Interviewer: The target is a GNAT family N-acetyltransferase from Rhodobacterales: MIDLLAPDDAPTPAMLRAWFEAAHTGAGTPFLPPDHADALARYALLRGEGVSMMEAVAPAFRDPPRDVSWEILGDDAPGQNWHDHRDPQRAYALFRQKLDWARRDRARLDYKLWLRPAGDA

The starting minibinder is: MTKAEKEAEKFLKKIKKELKEFLEKVKNSKDKDKAFRELKKKPKKTQKAVPKFIKKLGEKYGGQVTEDLVDDIYAKARDILRAFMYDFQNLMD

Folding the sequences together gives this model.
Amino acid sequence: MIDLLAPDDAPTPAMLRAWFEAAHTGAGTPFLPPDHADALARYALLRGEGVSMMEAVAPAFRDPPRDVSWEILGDDAPGQNWHDHRDPQRAYALFRQKLDWARRDRARLDYKLWLRPAGDA
Amino acid sequence: MTKAEKEAEKFLKKIKKELKEFLEKVKNSKDKDKAFRELKKKPKKTQKAVPKFIKKLGEKYGGQVTEDLVDDIYAKARDILRAFMYDFQNLMD
Repeated sequence: MIDLLAPDDAPTPAMLRAWFEAAHTGAGTPFLPPDHADALARYALLRGEGVSMMEAVAPAFRDPPRDVSWEILGDDAPGQNWHDHRDPQRAYALFRQKLDWARRDRARLDYKLWLRPAGDA
Repeated sequence: MTKAEKEAEKFLKKIKKELKEFLEKVKNSKDKDKAFRELKKKPKKTQKAVPKFIKKLGEKYGGQVTEDLVDDIYAKARDILRAFMYDFQNLMD
């Protein structure tokens, strides 16, 4: 495995396995900081899975949060959401774009992810 | 149970029912992609209705609307929305 994450923020293999399992339940993952969410998305990609859905929250709000933003990844354009393409690589590219946009806007967000295996299509 | 708590319970049941009816419309649609595109705004509208409801609840019932009640309303609304979105994702699979 080639992992380019900062060493002090890298998730352990056990964390990745637990998040991967949670991503297939209705509750989704915990809210993960961007680097951990990206690590999980890349872990999923290597296993033939893509991010189908996500929620975002600004961690400066209360715990529990009082405002969250959710989305079906890629739902802002025809043919781009997970259910249209079932392509893990495309899902990762779209997810990466969301992280990059949040960083450019200086939005500090944490993410819940849901994962789905590549389609049989 | 306070009057504010009863009204919050009614609100949460209402949004849950509305989202279930919405899911059934998508399930019965012959064009799920079109239904999805037209209906994906519903969860966002529901999310925005929560703070509006809480504001009105506080104006009406004052001190009965504690910080704990506000947190509980948000938590339950989030759970309702997550359940809806998970079911919607499974329906589209």

Designer: However believable they look, all the structures and binding effects here are computed, not measured.

Interviewer: The first mutant has R to V at position 78, Y to E at 86, Q to D at 89 and M to D at 92. What happens?

Designer: The original residues touch target P65, V68, the H24 loop, S52 and H83. The modelled interaction gets far weaker, with no reliable pose. Lost packing and added negative charge may both contribute.

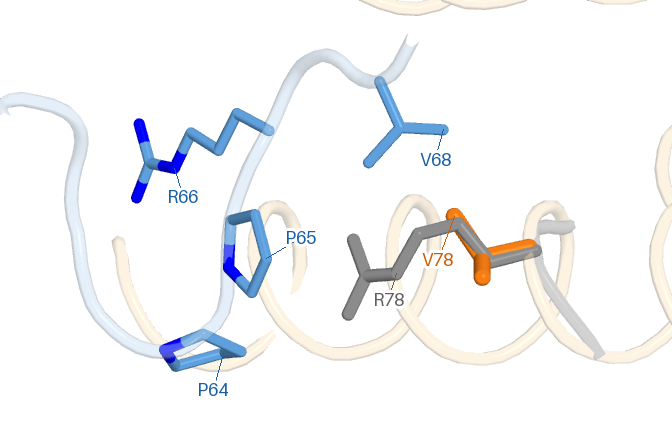
R (gray) to V (orange) at position 78, overlaid on the parent's pose, with target P65 and V68 in blue. The close-ups each come from a single predicted structure, whose polar contacts are dashed; some don't hold up in repeat predictions, and the text doesn't count them.

Interviewer: And R to W at position 78?

Designer: The arginine hydrogen-bonds to the target's P65 backbone and lies against V68. This mutant is superior by the score and becomes the parent sequence. Tryptophan keeps those contacts, and binder E67 gains a salt bridge to target R62. A large ring probably suits this nonpolar patch.

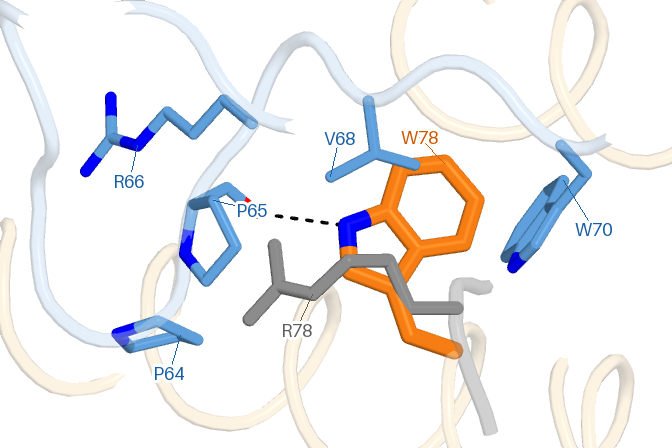
R to W at position 78, beside target P65, V68 and W70.

Interviewer: What about V to Q at position 70?

Designer: The valine rests against target R66. The score is about level, so the parent stays. Glutamine hydrogen-bonds to R66 instead, apparently an even trade.

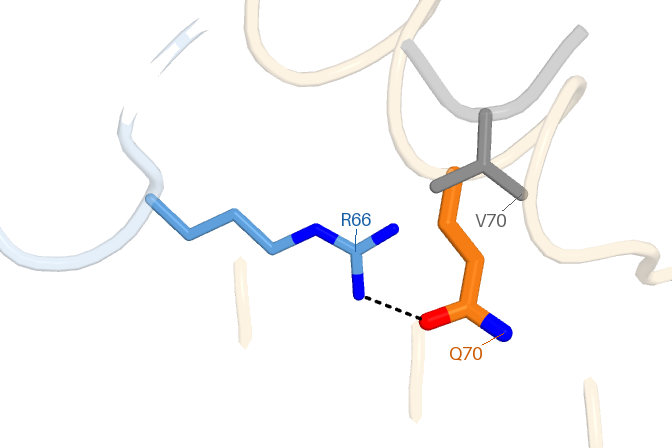
V to Q at position 70, with target R66.

Interviewer: D to Q at position 71?

Designer: The aspartate forms salt bridges with target R62 and R66 and touches P64. The modelled interaction gets weaker. Glutamine keeps only the P64 contact, suggesting that the negative charge matters.

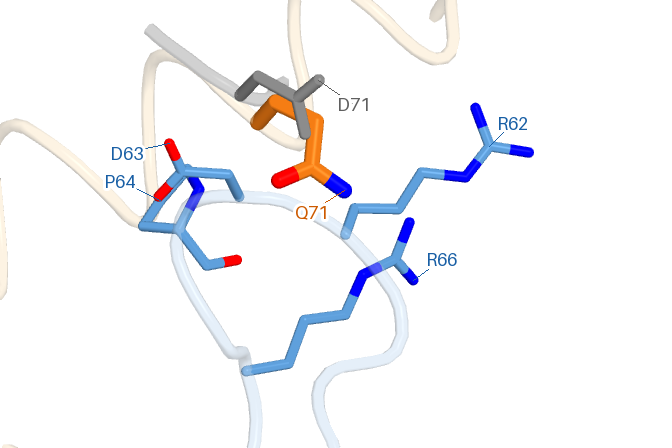
D to Q at position 71, near target R62, P64 and R66.

Interviewer: How does R to E at position 82 fare?

Designer: The arginine pairs with target E55 and lies against K112 and W114. By the score, the mutant is far inferior, and its placement is uncertain. Glutamate probably repels E55.

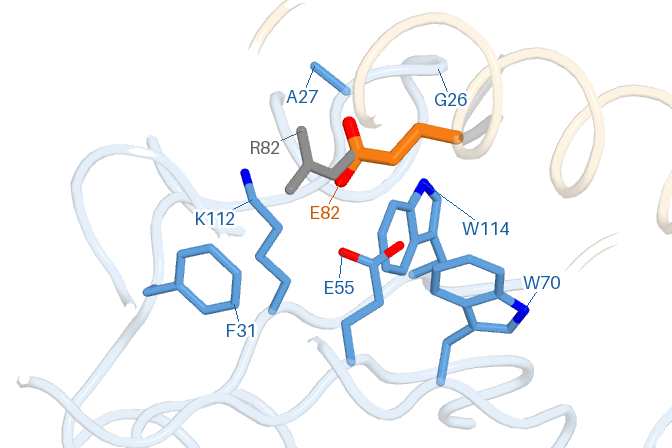
R to E at position 82, with target E55, K112 and W114.

Interviewer: Take L to E at position 39, Q to E at 47, A to L at 83 and Q to N at 89.

Designer: Binder Q47 hydrogen-bonds to the target's V68 backbone; the others make glancing contact at most. The modelled interaction gets much weaker, without a dependable pose. Those sparse contacts don't explain so large a drop.

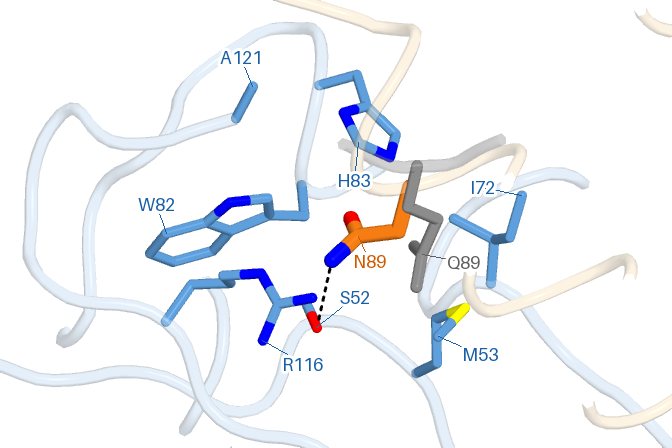
Q to N at position 89, near target S52, M53 and H83.

Interviewer: What of L to Y at position 39, D to E at 71, Q to K at 89 and D to L at 93?

Designer: Binder D71 pairs with target R62 and R66, and binder D93 with R86 and R116; the others touch little. This mutant is far inferior by the score and cannot be placed reliably. Removing an acid and adding lysine near target arginines may be responsible.

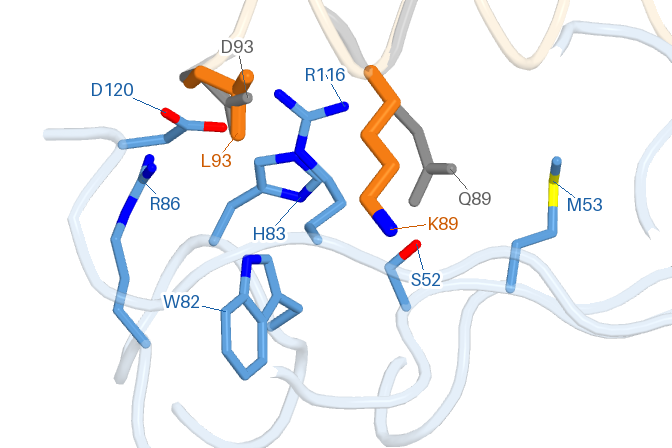
Q to K at position 89 and D to L at 93, overlaid on the parent's pose, near target R86 and R116.

Interviewer: N to K at position 90?

Designer: The asparagine hydrogen-bonds to target R116. The modelled interaction is essentially unchanged, and the swap is dropped. Lysine only grazes R116, while binder F36 gains contact with target H83, perhaps compensating.

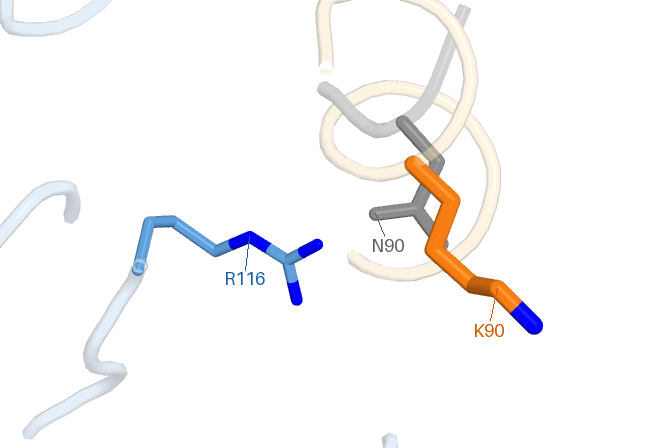
N to K at position 90, beside target R116.

Interviewer: Consider Q to K at position 47, A to V at 75, R to P at 82 and Y to F at 86.

Designer: In order, the old residues contact target V68, P64, E55 and the H24 loop. The modelled interaction becomes far weaker, leaving no trustworthy pose. Proline is a suspect, since it disrupts helices and cannot pair with E55, but its effect isn't isolated.

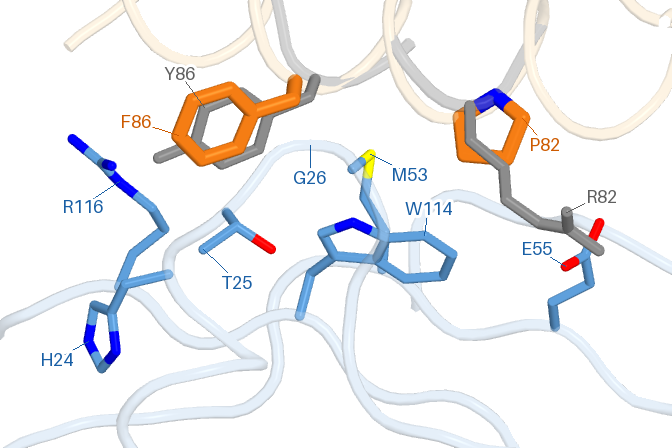
Y to F at position 86 and R to P at 82, with target H24, E55 and W114.

Interviewer: And L to F at position 39, E to R at 67, D to Y at 71 and Q to F at 89?

Designer: Both acids pair with target R62 and R66; the others hardly engage. The result is inferior by the score. The new rings meet target I72, M53, P64 and P65, and the arginine pairs with target D63. These gains apparently cannot repay the lost salt bridges.

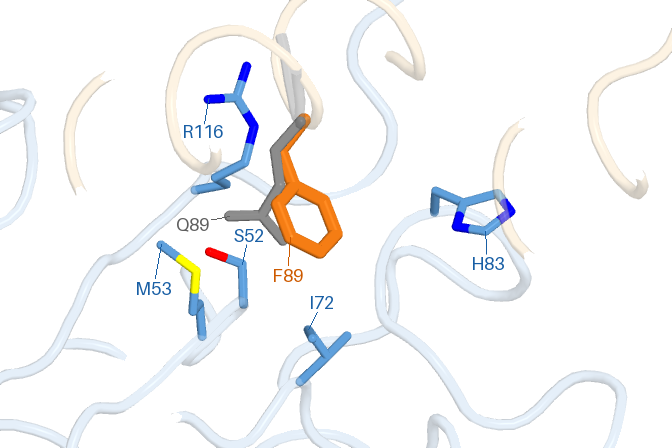
Q to F at position 89, near target M53 and I72.

Interviewer: Y to R at position 86?

Designer: The tyrosine covers target H24, T25 and G26 and hydrogen-bonds to the H24 backbone. A much weaker modelled interaction follows, with no settled pose. That loop likely prefers a flat ring to a flexible, charged chain.

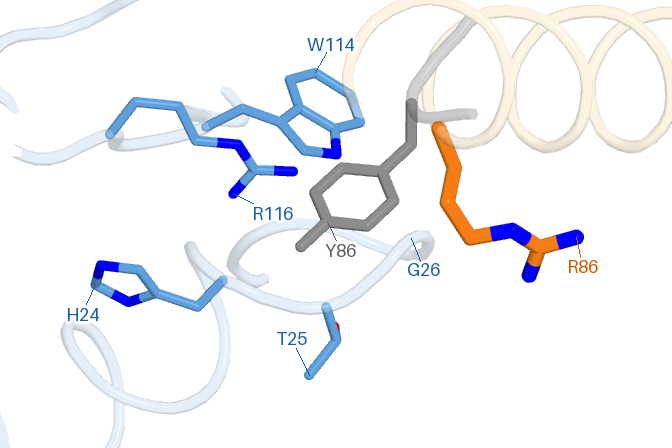
Y to R at position 86, by target H24, T25 and G26.

Interviewer: What does P to R at position 43 do?

Designer: The proline has no consistent target contact in this parent. The modelled interaction gets stronger, so the swap joins the parent sequence. Arginine lies against target W70, and binder F36 reaches target H83, though binder K40 loses its bridge to target D75. A cation against an aromatic ring plausibly helps, as may removing a helical proline.

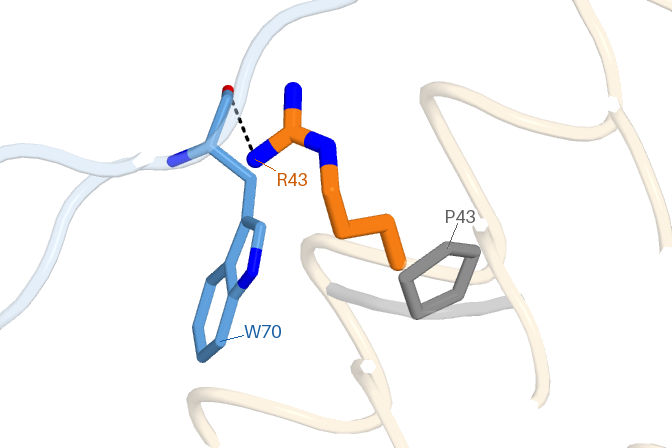
P to R at position 43, with target W70.

Interviewer: Now Y to F at position 74, R to K at 82, M to N at 85 and D to L at 93?

Designer: Their target partners include R66, E55, M53 and R116, respectively. The score rates this mutant far inferior, and its docking is unclear. Lysine preserves the charge, but its shorter reach, the lost methionine or the lost acid could each hurt.

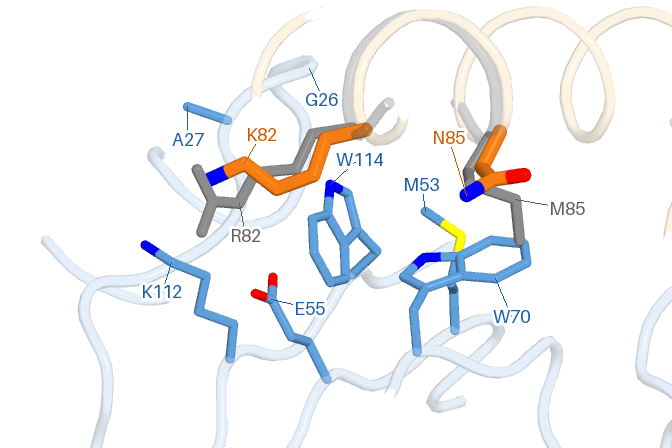
R to K at position 82 and M to N at 85, near target M53, E55 and W114.

Interviewer: And R to Y at position 82 alone?

Designer: The arginine bridges to target E55 amid W70, K112 and W114. The modelled interaction gets far weaker. Tyrosine still packs there and hydrogen-bonds to E55, so the missing charge pair looks important. The binder's bridges to target R62 also disappear.

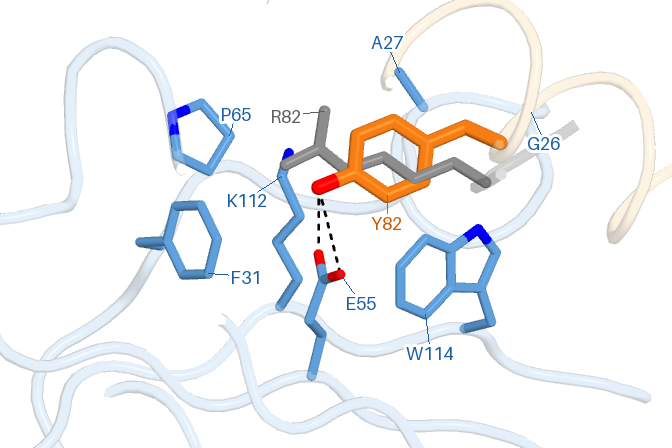
R to Y at position 82, among target A27, E55, K112 and W114.

Interviewer: How about K to H at position 40, V to Y at 70, L to I at 81 and Q to G at 89?

Designer: The glutamine now hydrogen-bonds to target S52, the valine meets target R66, and the others brush target D76 and W70. This mutant is far inferior by the score, with no convincing pose. Glycine may cost both contacts and helix stability, though any of the swaps could contribute.

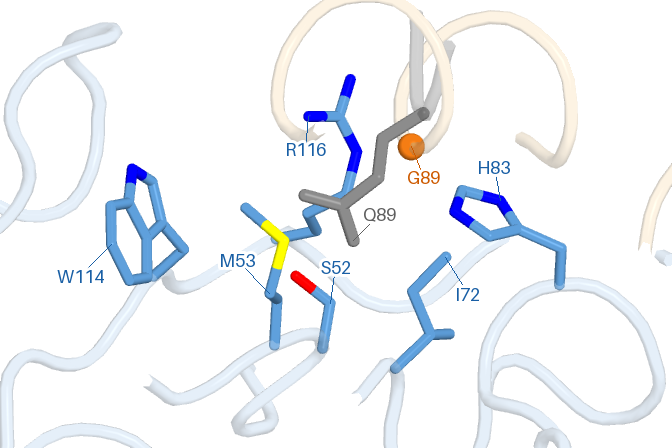
Q to G at position 89, overlaid on the parent's pose, near target S52, M53 and H83.

Interviewer: D to E at position 93?

Designer: The aspartate hydrogen-bonds to target H83 and pairs with R116. The modelled interaction holds about steady, so the parent stays. Glutamate keeps the R116 bridge, suggesting that charge matters more than length.

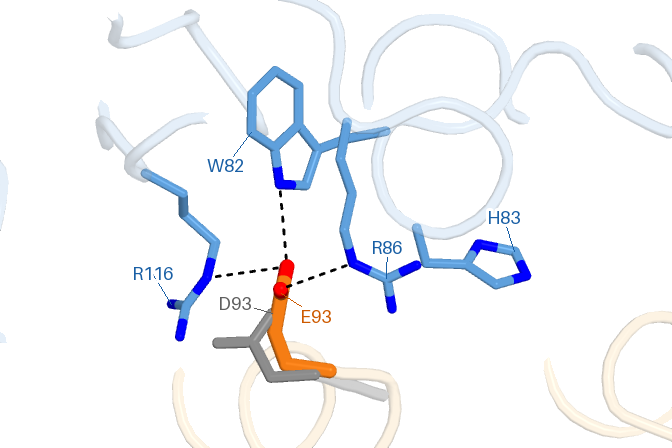
D to E at position 93, with target H83, R86 and R116.

Interviewer: Suppose we combine F to Y at position 36, L to I at 39, L to T at 81 and N to Q at 90.

Designer: On the target, the phenylalanine contacts I72, N81 and H83, the leucines skim I72 and W70, and the asparagine bonds to R116. The score hardly moves, and nothing is kept. Tyrosine preserves the ring's contacts, while new packing by binder K40 may offset losses elsewhere.

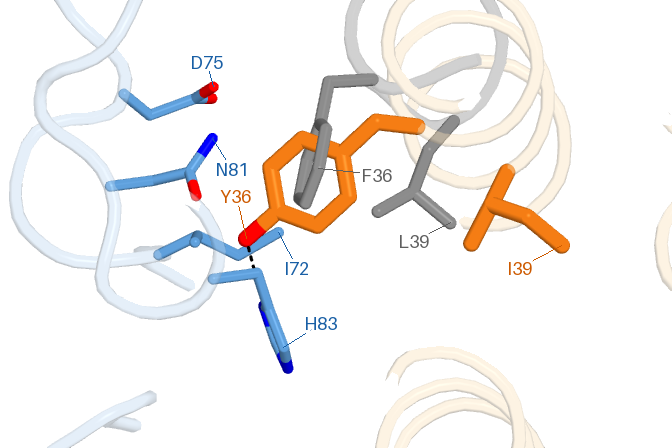
F to Y at position 36 and L to I at 39, near target I72, N81 and H83.

Interviewer: What about L to Q at position 39, K to E at 55, E to D at 67 and Y to F at 86?

Designer: The leucine grazes target I72, the lysine has no steady partner, the glutamate pairs with target R62 and R66, and the tyrosine covers the target's H24 loop and W114. Superior by the score, this mutant becomes the parent sequence. Phenylalanine keeps the packing without the hydrogen bond, aspartate loses the bridges, and the others touch little or nothing. The contacts don't explain the gain.

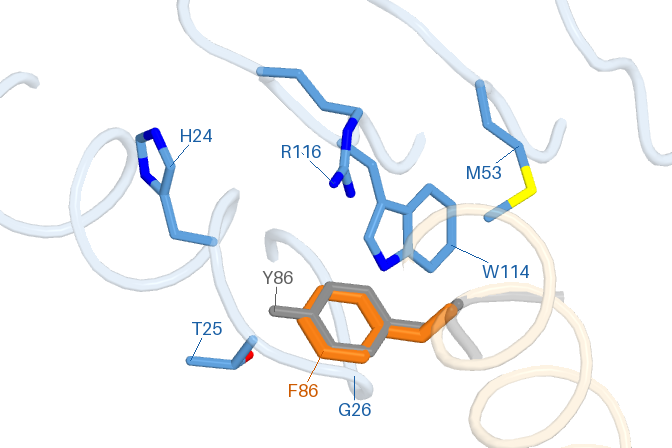
Y to F at position 86, beside target H24, T25, G26 and W114.

Interviewer: M to E at position 92?

Designer: The methionine leans on target H83. With glutamate, the modelled interaction gets weaker, despite keeping that contact and adding a backbone hydrogen bond to target R86. Partly burying a charge may be the cost.

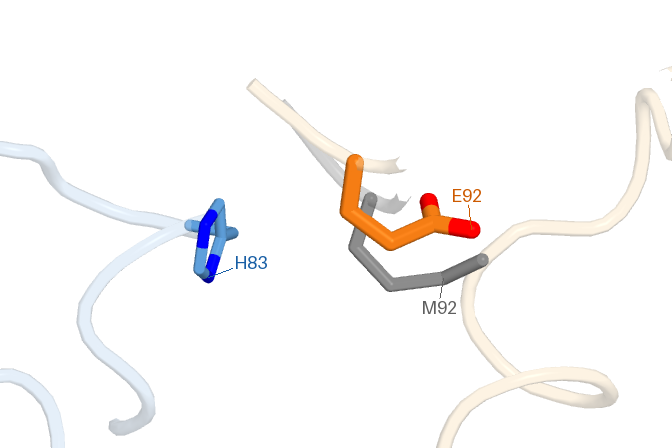
M to E at position 92, with target H83.

Interviewer: Which design comes out best?

Designer: It carries W78, R43, Q39, E55, D67 and F86, and is far superior to the start by the score: MTKAEKEAEKFLKKIKKELKEFLEKVKNSKDKDKAFREQKKKRKKTQKAVPKFIEKLGEKYGGQVTDDLVDDIYAKAWDILRAFMFDFQNLMD

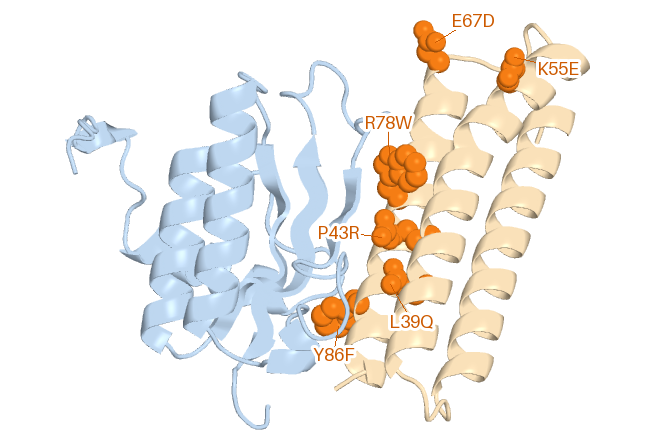
The final complex, with the target pale blue, the binder pale orange and changed side chains as orange spheres.

Interviewer: So what does this target want from a binder?

Designer: The predictions favor matched charges along the binder's third helix: arginine at 82 for target E55, aspartate at 71 for target R62 and R66, and an acid at 93 for target R116. They also favor tryptophan at 78 against target V68, phenylalanine or tyrosine at 86 against the target's H24 loop, and methionine at 92 against target H83. From the second helix, arginine at 43 suits target W70. Binder M85 and Q89 sit in the interface too, though neither is changed alone, while positions 70 and 90 tolerate some variation.

The predictions argue against replacing arginine 82, neutralizing position 71, or putting a charge at 86 or 92.